Designing a nanobody against a DUF861 protein

An aspartate sits on a loop of our target, a DUF861 domain-containing protein from Pseudomonadota, placing a negative charge between a greasy valine and isoleucine. The binder is a 124-residue nanobody that meets this loop and the nearby strands. All structures and binding effects here are computed rather than measured, so they could be mistaken.

The target sequence: MAIENLKGAAAIPSDALEDRGTVDIPLSDPPCTLRGLTKAIVGRDDVQTGVWECSPGRFRRNNPHGEFMHFLSGECTFTSDEGEVLNIQGGDTLFFSPNTEGVWDVHTTVRKVYVLV

The starting nanobody: QVQLVESGGGLVQTGDSLRLSCAASGRTDNIYTMGWFRQAPGKERELVAAIIVSSNKAYYADFAKGRFTISRDNAKNMLYLRMSSLKPEDTAVYYCAASVRENLLSYYYSLRYWGQGTQVTVSS

Modelled complex:
Amino acid sequence: MAIENLKGAAAIPSDALEDRGTVDIPLSDPPCTLRGLTKAIVGRDDVQTGVWECSPGRFRRNNPHGEFMHFLSGECTFTSDEGEVLNIQGGDTLFFSPNTEGVWDVHTTVRKVYVLV
Amino acid sequence: QVQLVESGGGLVQTGDSLRLSCAASGRTDNIYTMGWFRQAPGKERELVAAIIVSSNKAYYADFAKGRFTISRDNAKNMLYLRMSSLKPEDTAVYYCAASVRENLLSYYYSLRYWGQGTQVTVSS
């Protein structure tokens, strides 16, 4: 059994994260840009974990999988299509149920660790 | 793996309507999002409208609301953009785009495929 270690995730320089392009449905200009890294979990092809970093701006996202998120830094707001508003900052932990839809408004560059389930 | 071919661009006058089409071919069963983007001379490429395939929900840039309509024909793998009340400011190359999700590992970054673009020119 292997242990996957995301050592010092908050301290990884942004330029050491992989360029992951822009968000799919940008609602602002310039579009939010993404950087990150992905860790595979041995024996669990149905699970993804990693680091995700997103520049300021607004975008729409549908989350088809359940997702655990712990924000390391930055500030953003998520507004669900059902009207729930979450104000998020570094230190916050969220779990989204599958098929959560809404709008992200990133105020300062955010970084999170996540697990898709 | 996904190919996108735009058509329907051209020269029109202020106030005219125009319908853009985008034919998708290849491995289209994994398409998550389709959309239209545009790039005017000297400007960056910007979103016009997008549609999430699973829910058929559409989203529009502010300049497009009320004038443009995105729609999709799933059976034909066609994406459309109907543009009405066209203005000289709408002059741009219009690009069809698709994002795909081939597996769970690509969830947080989608492969994005682009057409070669179709020119729309709106004269005053």

Numbering runs sequentially along each chain, without an antibody scheme. Every replacement is made in the nanobody, on the best design so far, called the template. CDR1, CDR2 and CDR3 are its binding loops.

How does a design with arginine 101 to tyrosine, tyrosine 107 to tryptophan and tyrosine 108 to phenylalanine compare with the start? It is predicted to bind more weakly. These CDR3 replacements remove the charge that pairs with target Asp24 and the hydroxyl that bonds to target Glu67 and Lys112. The new pose is too uncertain to show which change matters.

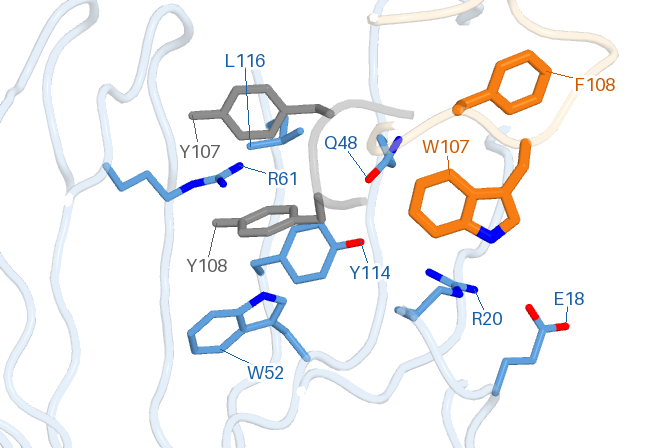
Tyrosine 108 to phenylalanine and tyrosine 107 to tryptophan, overlaid on the earlier pose, with old side chains gray, new ones orange and target residues, including Trp52 and Arg61, blue. Here and below, any dashes link polar atoms that lie close in one sampled model; only those that persist from model to model count as bonds in the text.

What is the impact of leucine 105 to arginine? Negligible, the prediction suggests. In CDR3, Leu105 rests against target Gln48 and bonds to it through its backbone, while arginine only grazes target Thr38, Ala40 and Gln48. The leucine's contacts seem dispensable, though the template stays unchanged.

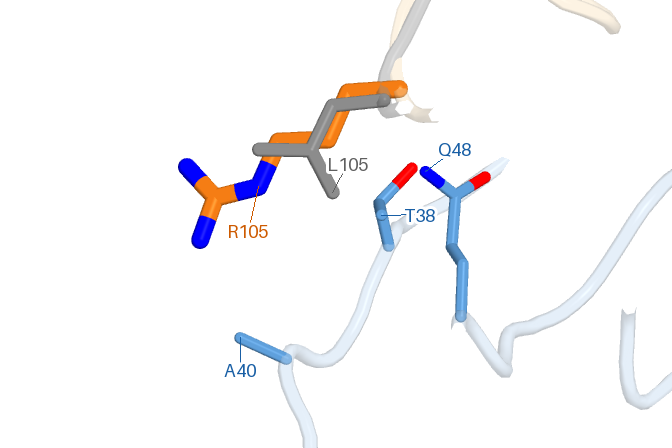
Leucine 105 to arginine, beside target Thr38, Ala40 and Gln48.

Does combining tyrosine 59 to leucine, tyrosine 107 to histidine, tyrosine 109 to aspartate and arginine 112 to serine affect binding? It seems to: predicted binding weakens. The original side chains span the site, touching target Ile25, Pro64, Arg20 and Asp24 respectively. No reliable pose emerges, and the four effects cannot be separated.

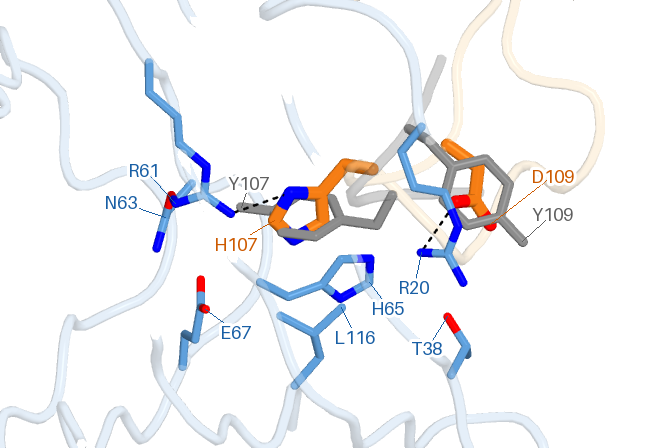
Tyrosine 107 to histidine and tyrosine 109 to aspartate, with target Arg20, Arg61 and His65.

How does tyrosine 107 to phenylalanine compare with the template? Modelled binding is about the same, so tyrosine stays. Either ring lies against target Arg61, Pro64, His65 and Leu116, suggesting that the hydroxyl adds little at this stage.

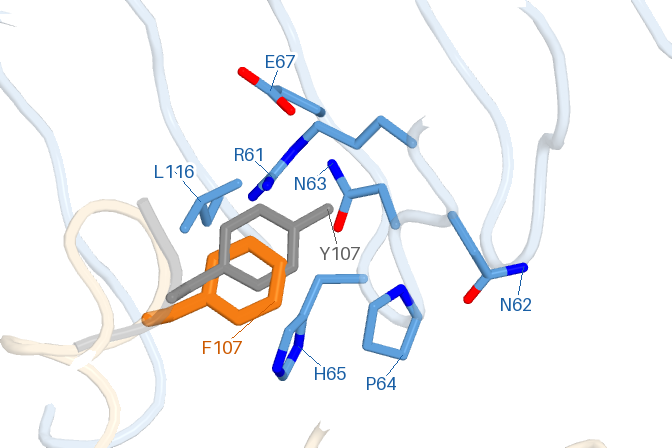
Tyrosine 107 to phenylalanine, among target Arg61, Pro64, His65 and Leu116.

What is the effect of asparagine 56 to glycine, leucine 105 to arginine, tyrosine 108 to histidine and leucine 111 to threonine? Positive, by prediction, and this becomes the template. The smaller His108 keeps tyrosine's contacts with target Trp52, Tyr114 and Leu116, and hydrogen bonds to target Arg61 and Glu67. Binder Arg105 only brushes target Asp45 and Asp46, while positions 56 and 111 make no lasting contact. Histidine plausibly suits this partly aromatic, partly charged patch, but the gain belongs to all four together.

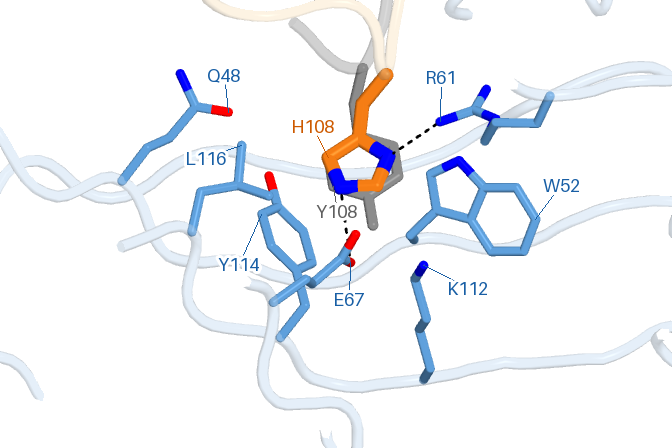
Tyrosine 108 to histidine, among target Trp52, Arg61, Glu67 and Tyr114.

Does tyrosine 109 to alanine change binding? Apparently so: computed binding improves, and alanine is carried forward. Tyr109 touches target Arg20, Leu34 and Trp52 and bonds to the Val51 backbone, whereas alanine keeps only Arg20. Neighbouring binder His108 gains a hydrogen bond to target Trp52, so removing bulk may let CDR3 settle better.

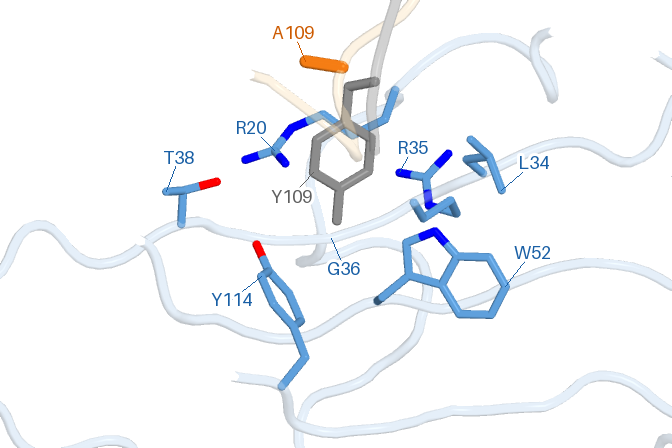
Tyrosine 109 to alanine, near target Arg20, Leu34 and Trp52.

How does the design with serine 99 to histidine bind? Far more weakly than the template, according to the prediction. Ser99, at the start of CDR3, hydrogen bonds to target Asp24, while histidine merely presses against it. Binder Tyr32 and Arg112 each lose a contact with that aspartate too, suggesting that the ring crowds its other partners.

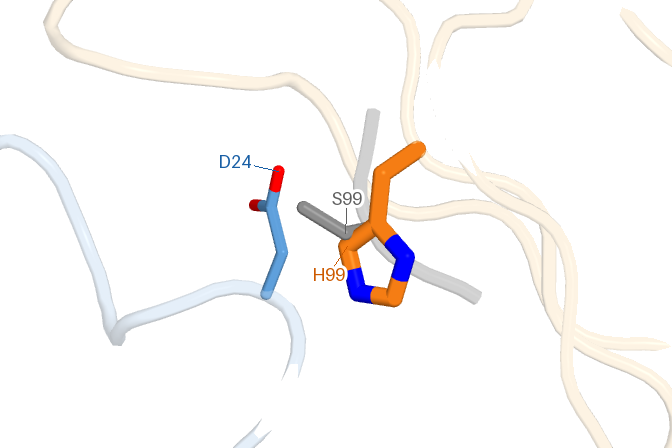
Serine 99 to histidine, beside target Asp24.

What impact does serine 110 to arginine have? A negative one, as modelled. Ser110 hydrogen bonds to target Asp24 and the backbone of Arg20 and Thr22. Arginine still reaches all three and forms a salt bridge with Asp24, but binder Arg101 loses its own. The new charge may simply displace an existing partner.

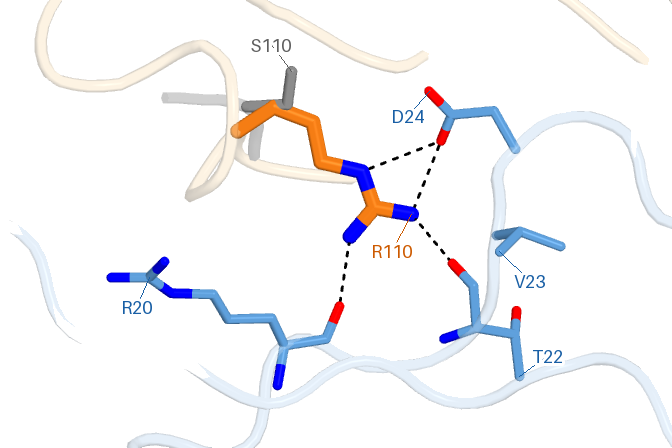
Serine 110 to arginine near target Arg20, Thr22 and Asp24, with the old binder overlaid on the new pose.

Is binding affected by tyrosine 32 to glutamine, arginine 101 to leucine, tyrosine 107 to proline and histidine 108 to tyrosine? It seems so: predicted binding weakens. Positions 32 and 101 both let go of target Asp24, and proline keeps target Leu116 while losing Arg61 and Glu67. Tyr108 regains its bonds to target Glu67 and Lys112, apparently without rescuing the combination.

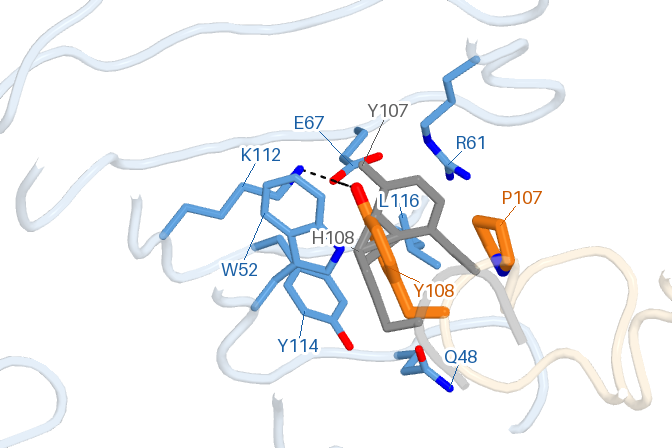
Histidine 108 to tyrosine and tyrosine 107 to proline, with target Trp52, Glu67 and Leu116.

How does a design with serine 55 to threonine, leucine 104 to glycine and serine 106 to aspartate compare? It is predicted to bind more tightly and becomes the template. Ser106 hardly reaches target Gln48, but aspartate nestles against target Gln48, Tyr114 and Leu116 and hydrogen bonds to Tyr114. Binder Thr55 only skims the surface, and Gly104, without steady contacts, might help the loop bend. Binder Thr33 also gains a bond to target Asp24. No single replacement can claim the improvement.

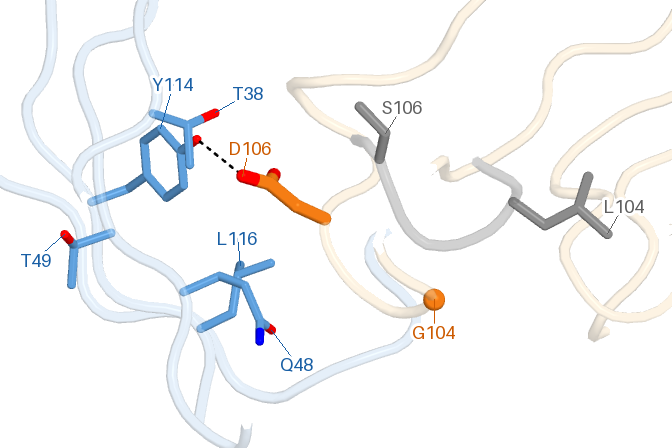
Serine 106 to aspartate and leucine 104 to glycine, with target Gln48, Tyr114 and Leu116.

What is the effect of alanine 109 to tyrosine on this template? Negative, the prediction says. The restored ring again reaches target Leu34, Val51 and Trp52, but binder Thr33 loses its hold on target Asp24, and binder Tyr32 leaves target Pro64. Extra contact here seems to cost a better fit elsewhere.

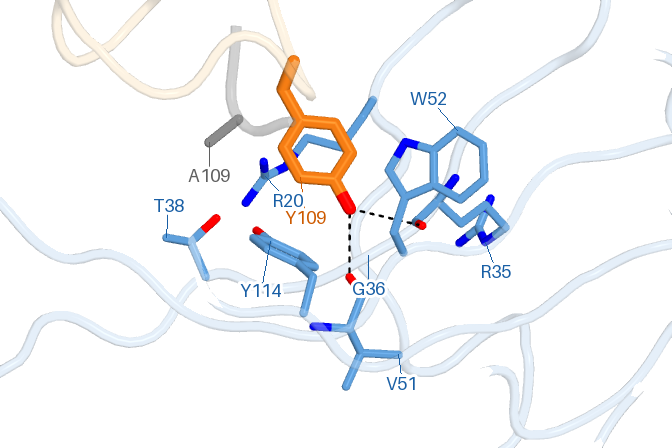
Alanine 109 to tyrosine, near target Arg20, Val51 and Trp52.

Does serine 99 to histidine matter now that CDR3 has changed? It appears to: modelled binding weakens. Packing again replaces the hydrogen bond to target Asp24, and binder Arg112 loses its salt bridge to that residue.

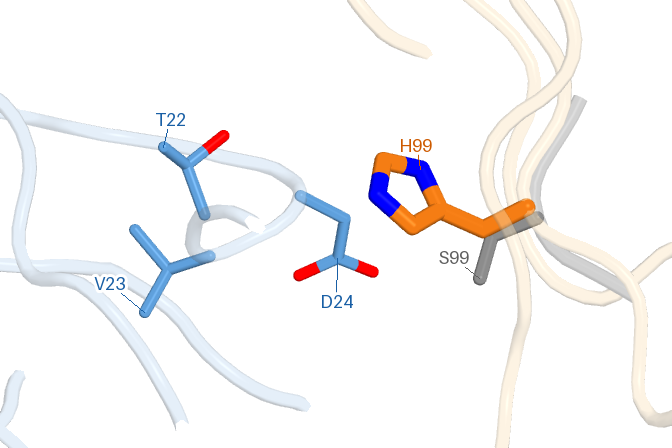
Serine 99 to histidine, with target Thr22, Val23 and Asp24.

How does the nanobody bind with threonine 33 to asparagine, asparagine 103 to threonine, aspartate 106 to glutamine and arginine 112 to lysine? Far more weakly than the template, by prediction. Asn33 trades target Asp24 for Ile25, and the new lysine, though positive, lacks arginine's salt bridge to Asp24. Gln106 loses target Tyr114 and Leu116, and position 103 gives up a faint touch on target Gln48. Loosening two regions at once may explain the size of the drop.

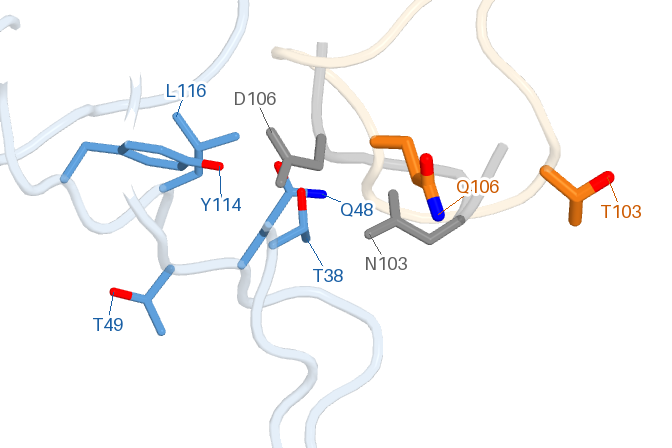
Aspartate 106 to glutamine and asparagine 103 to threonine, with target Gln48, Tyr114 and Leu116.

What is the impact of serine 110 to threonine? Positive, as computed, and threonine joins the template. Neither residue holds a steady target contact in this setting, and binder Tyr107 loses a hydrogen bond to target Asn63. The contacts do not explain the gain.

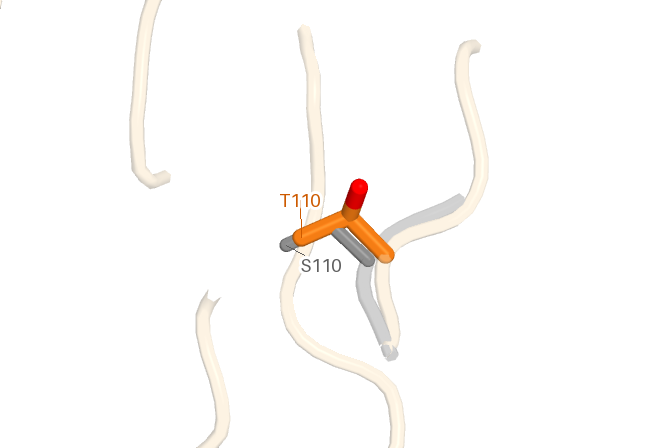
Serine 110 to threonine, with no target residue close enough to draw.

With Thr110 in place, does serine 99 to histidine affect binding? Seemingly yes: predicted binding falls. Target Asp24 once more loses both the serine's hydrogen bond and the salt bridge from binder Arg112, gaining only contact with the ring.

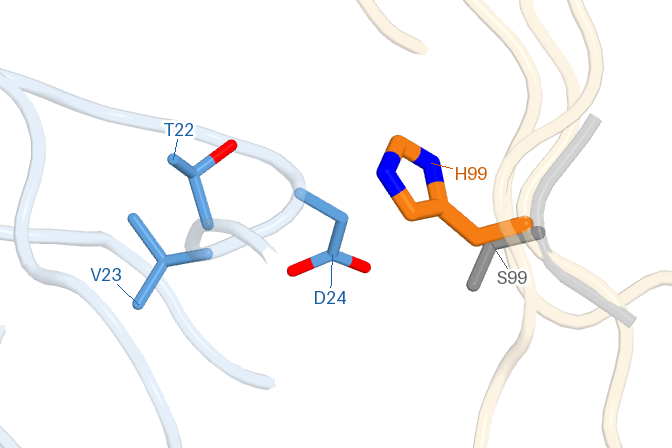
Serine 99 to histidine, alongside target Thr22, Val23 and Asp24.

How does serine 54 to glycine compare with the template? It is expected to bind about equally and is not kept. This CDR2 serine only brushes target Asn62, Pro64 and Asn99, so little seems lost when glycine makes no contact.

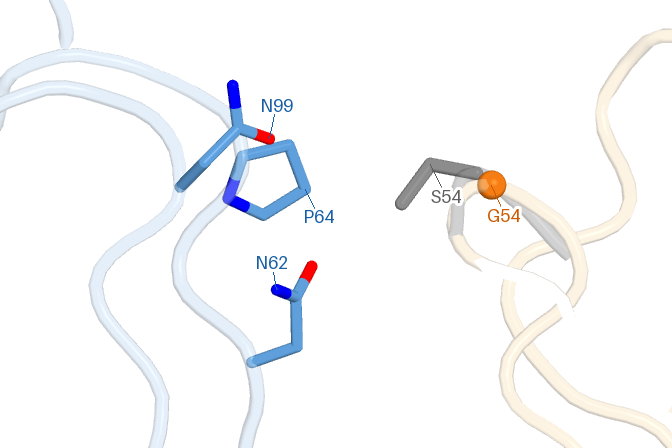
Serine 54 to glycine, near target Asn62, Pro64 and Asn99.

What is the joint effect of serine 99 to histidine, glutamate 102 to histidine and alanine 109 to tyrosine? Negligible in the prediction, so the template stands. His99 again forfeits the hydrogen bond to target Asp24, while Tyr109 leans on target Arg20 and Thr38. His102 removes a negative charge near target Glu18. That relief might offset two replacements that are unfavorable alone, but it is not tested separately.

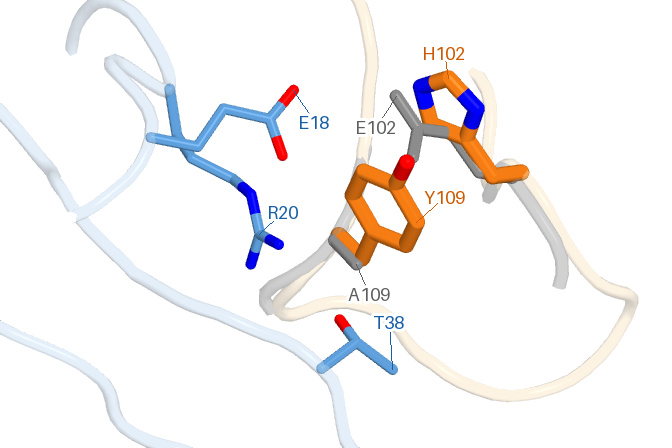
Alanine 109 to tyrosine and glutamate 102 to histidine, with target Glu18, Arg20 and Thr38.

Do tyrosine 32 to valine, lysine 57 to arginine, aspartate 106 to asparagine and tyrosine 107 to tryptophan alter binding? They seem to: computed binding weakens greatly. Val32 loses target Asn62 and Pro64, Asn106 leaves the target's Tyr114 patch for Thr38, and Trp107 keeps target His65 and Leu116 but loses Asn63, Pro64 and Glu67. Arg57 forms salt bridges with target Asp81 and Glu101, which apparently cannot compensate.

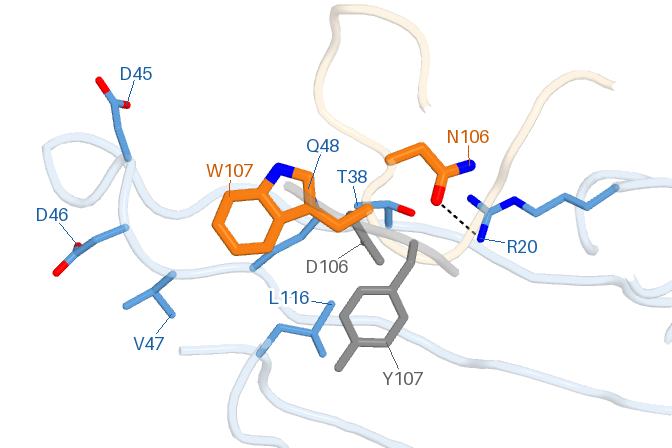
Tyrosine 107 to tryptophan and aspartate 106 to asparagine, with target Thr38, Gln48 and Leu116.

The best design overall is the template completed by serine 110 to threonine, and it is predicted to bind far better than the start. It carries Thr55, Gly56, Gly104, Arg105, Asp106, His108, Ala109, Thr110 and Thr111.

Its sequence: QVQLVESGGGLVQTGDSLRLSCAASGRTDNIYTMGWFRQAPGKERELVAAIIVSTGKAYYADFAKGRFTISRDNAKNMLYLRMSSLKPEDTAVYYCAASVRENGRDYHATTRYWGQGTQVTVSS

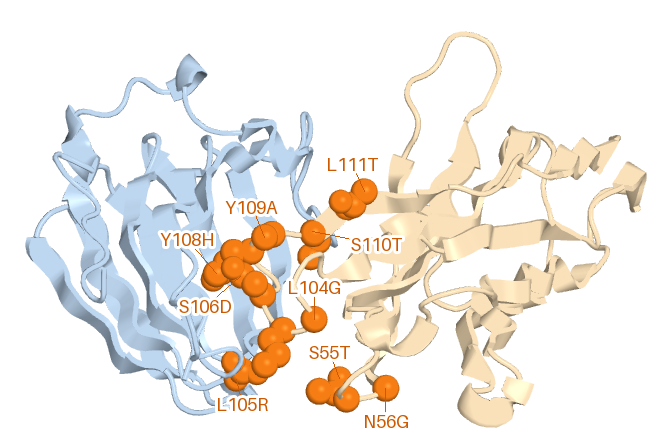
The final complex, with the target pale blue, the binder pale orange and side chains that differ from the start as orange spheres.

So what does this target want? At its loop, the predictions favor surrounding Asp24 with hydrogen bond donors and a positive charge: small hydroxyl side chains at binder positions 33 and 99, and arginine at 112. Ser99 has the clearest support, since histidine alone weakens predicted binding on three templates. Binder Tyr32 spans target Asp24 and Pro64, while binder Leu47, Ala50, Ile52 and Tyr59 give target Ile25 a hydrophobic cover.

Across the strands, the predictions favor a closely fitted CDR3. Its Arg105 reaches target Asp46, Gln48 and His65, and its Asp106 bonds to target Tyr114. A tyrosine-sized ring at 107 lies on target Pro64, His65 and Leu116, and a compact, polar histidine at 108 meets target Trp52, Arg61, Glu67 and Lys112. Several of these residues arrive in groups, so their individual worth is less certain than that of alanine at 109 and threonine at 110.

The predictions generally discourage bulk at binder positions 99 and 109, arginine at 110, and combinations that strip partners from target Asp24 or disturb binder Asp106 and Tyr107. A new contact is worth judging by what it displaces, because several designs here add a ring or a salt bridge and still lose predicted affinity.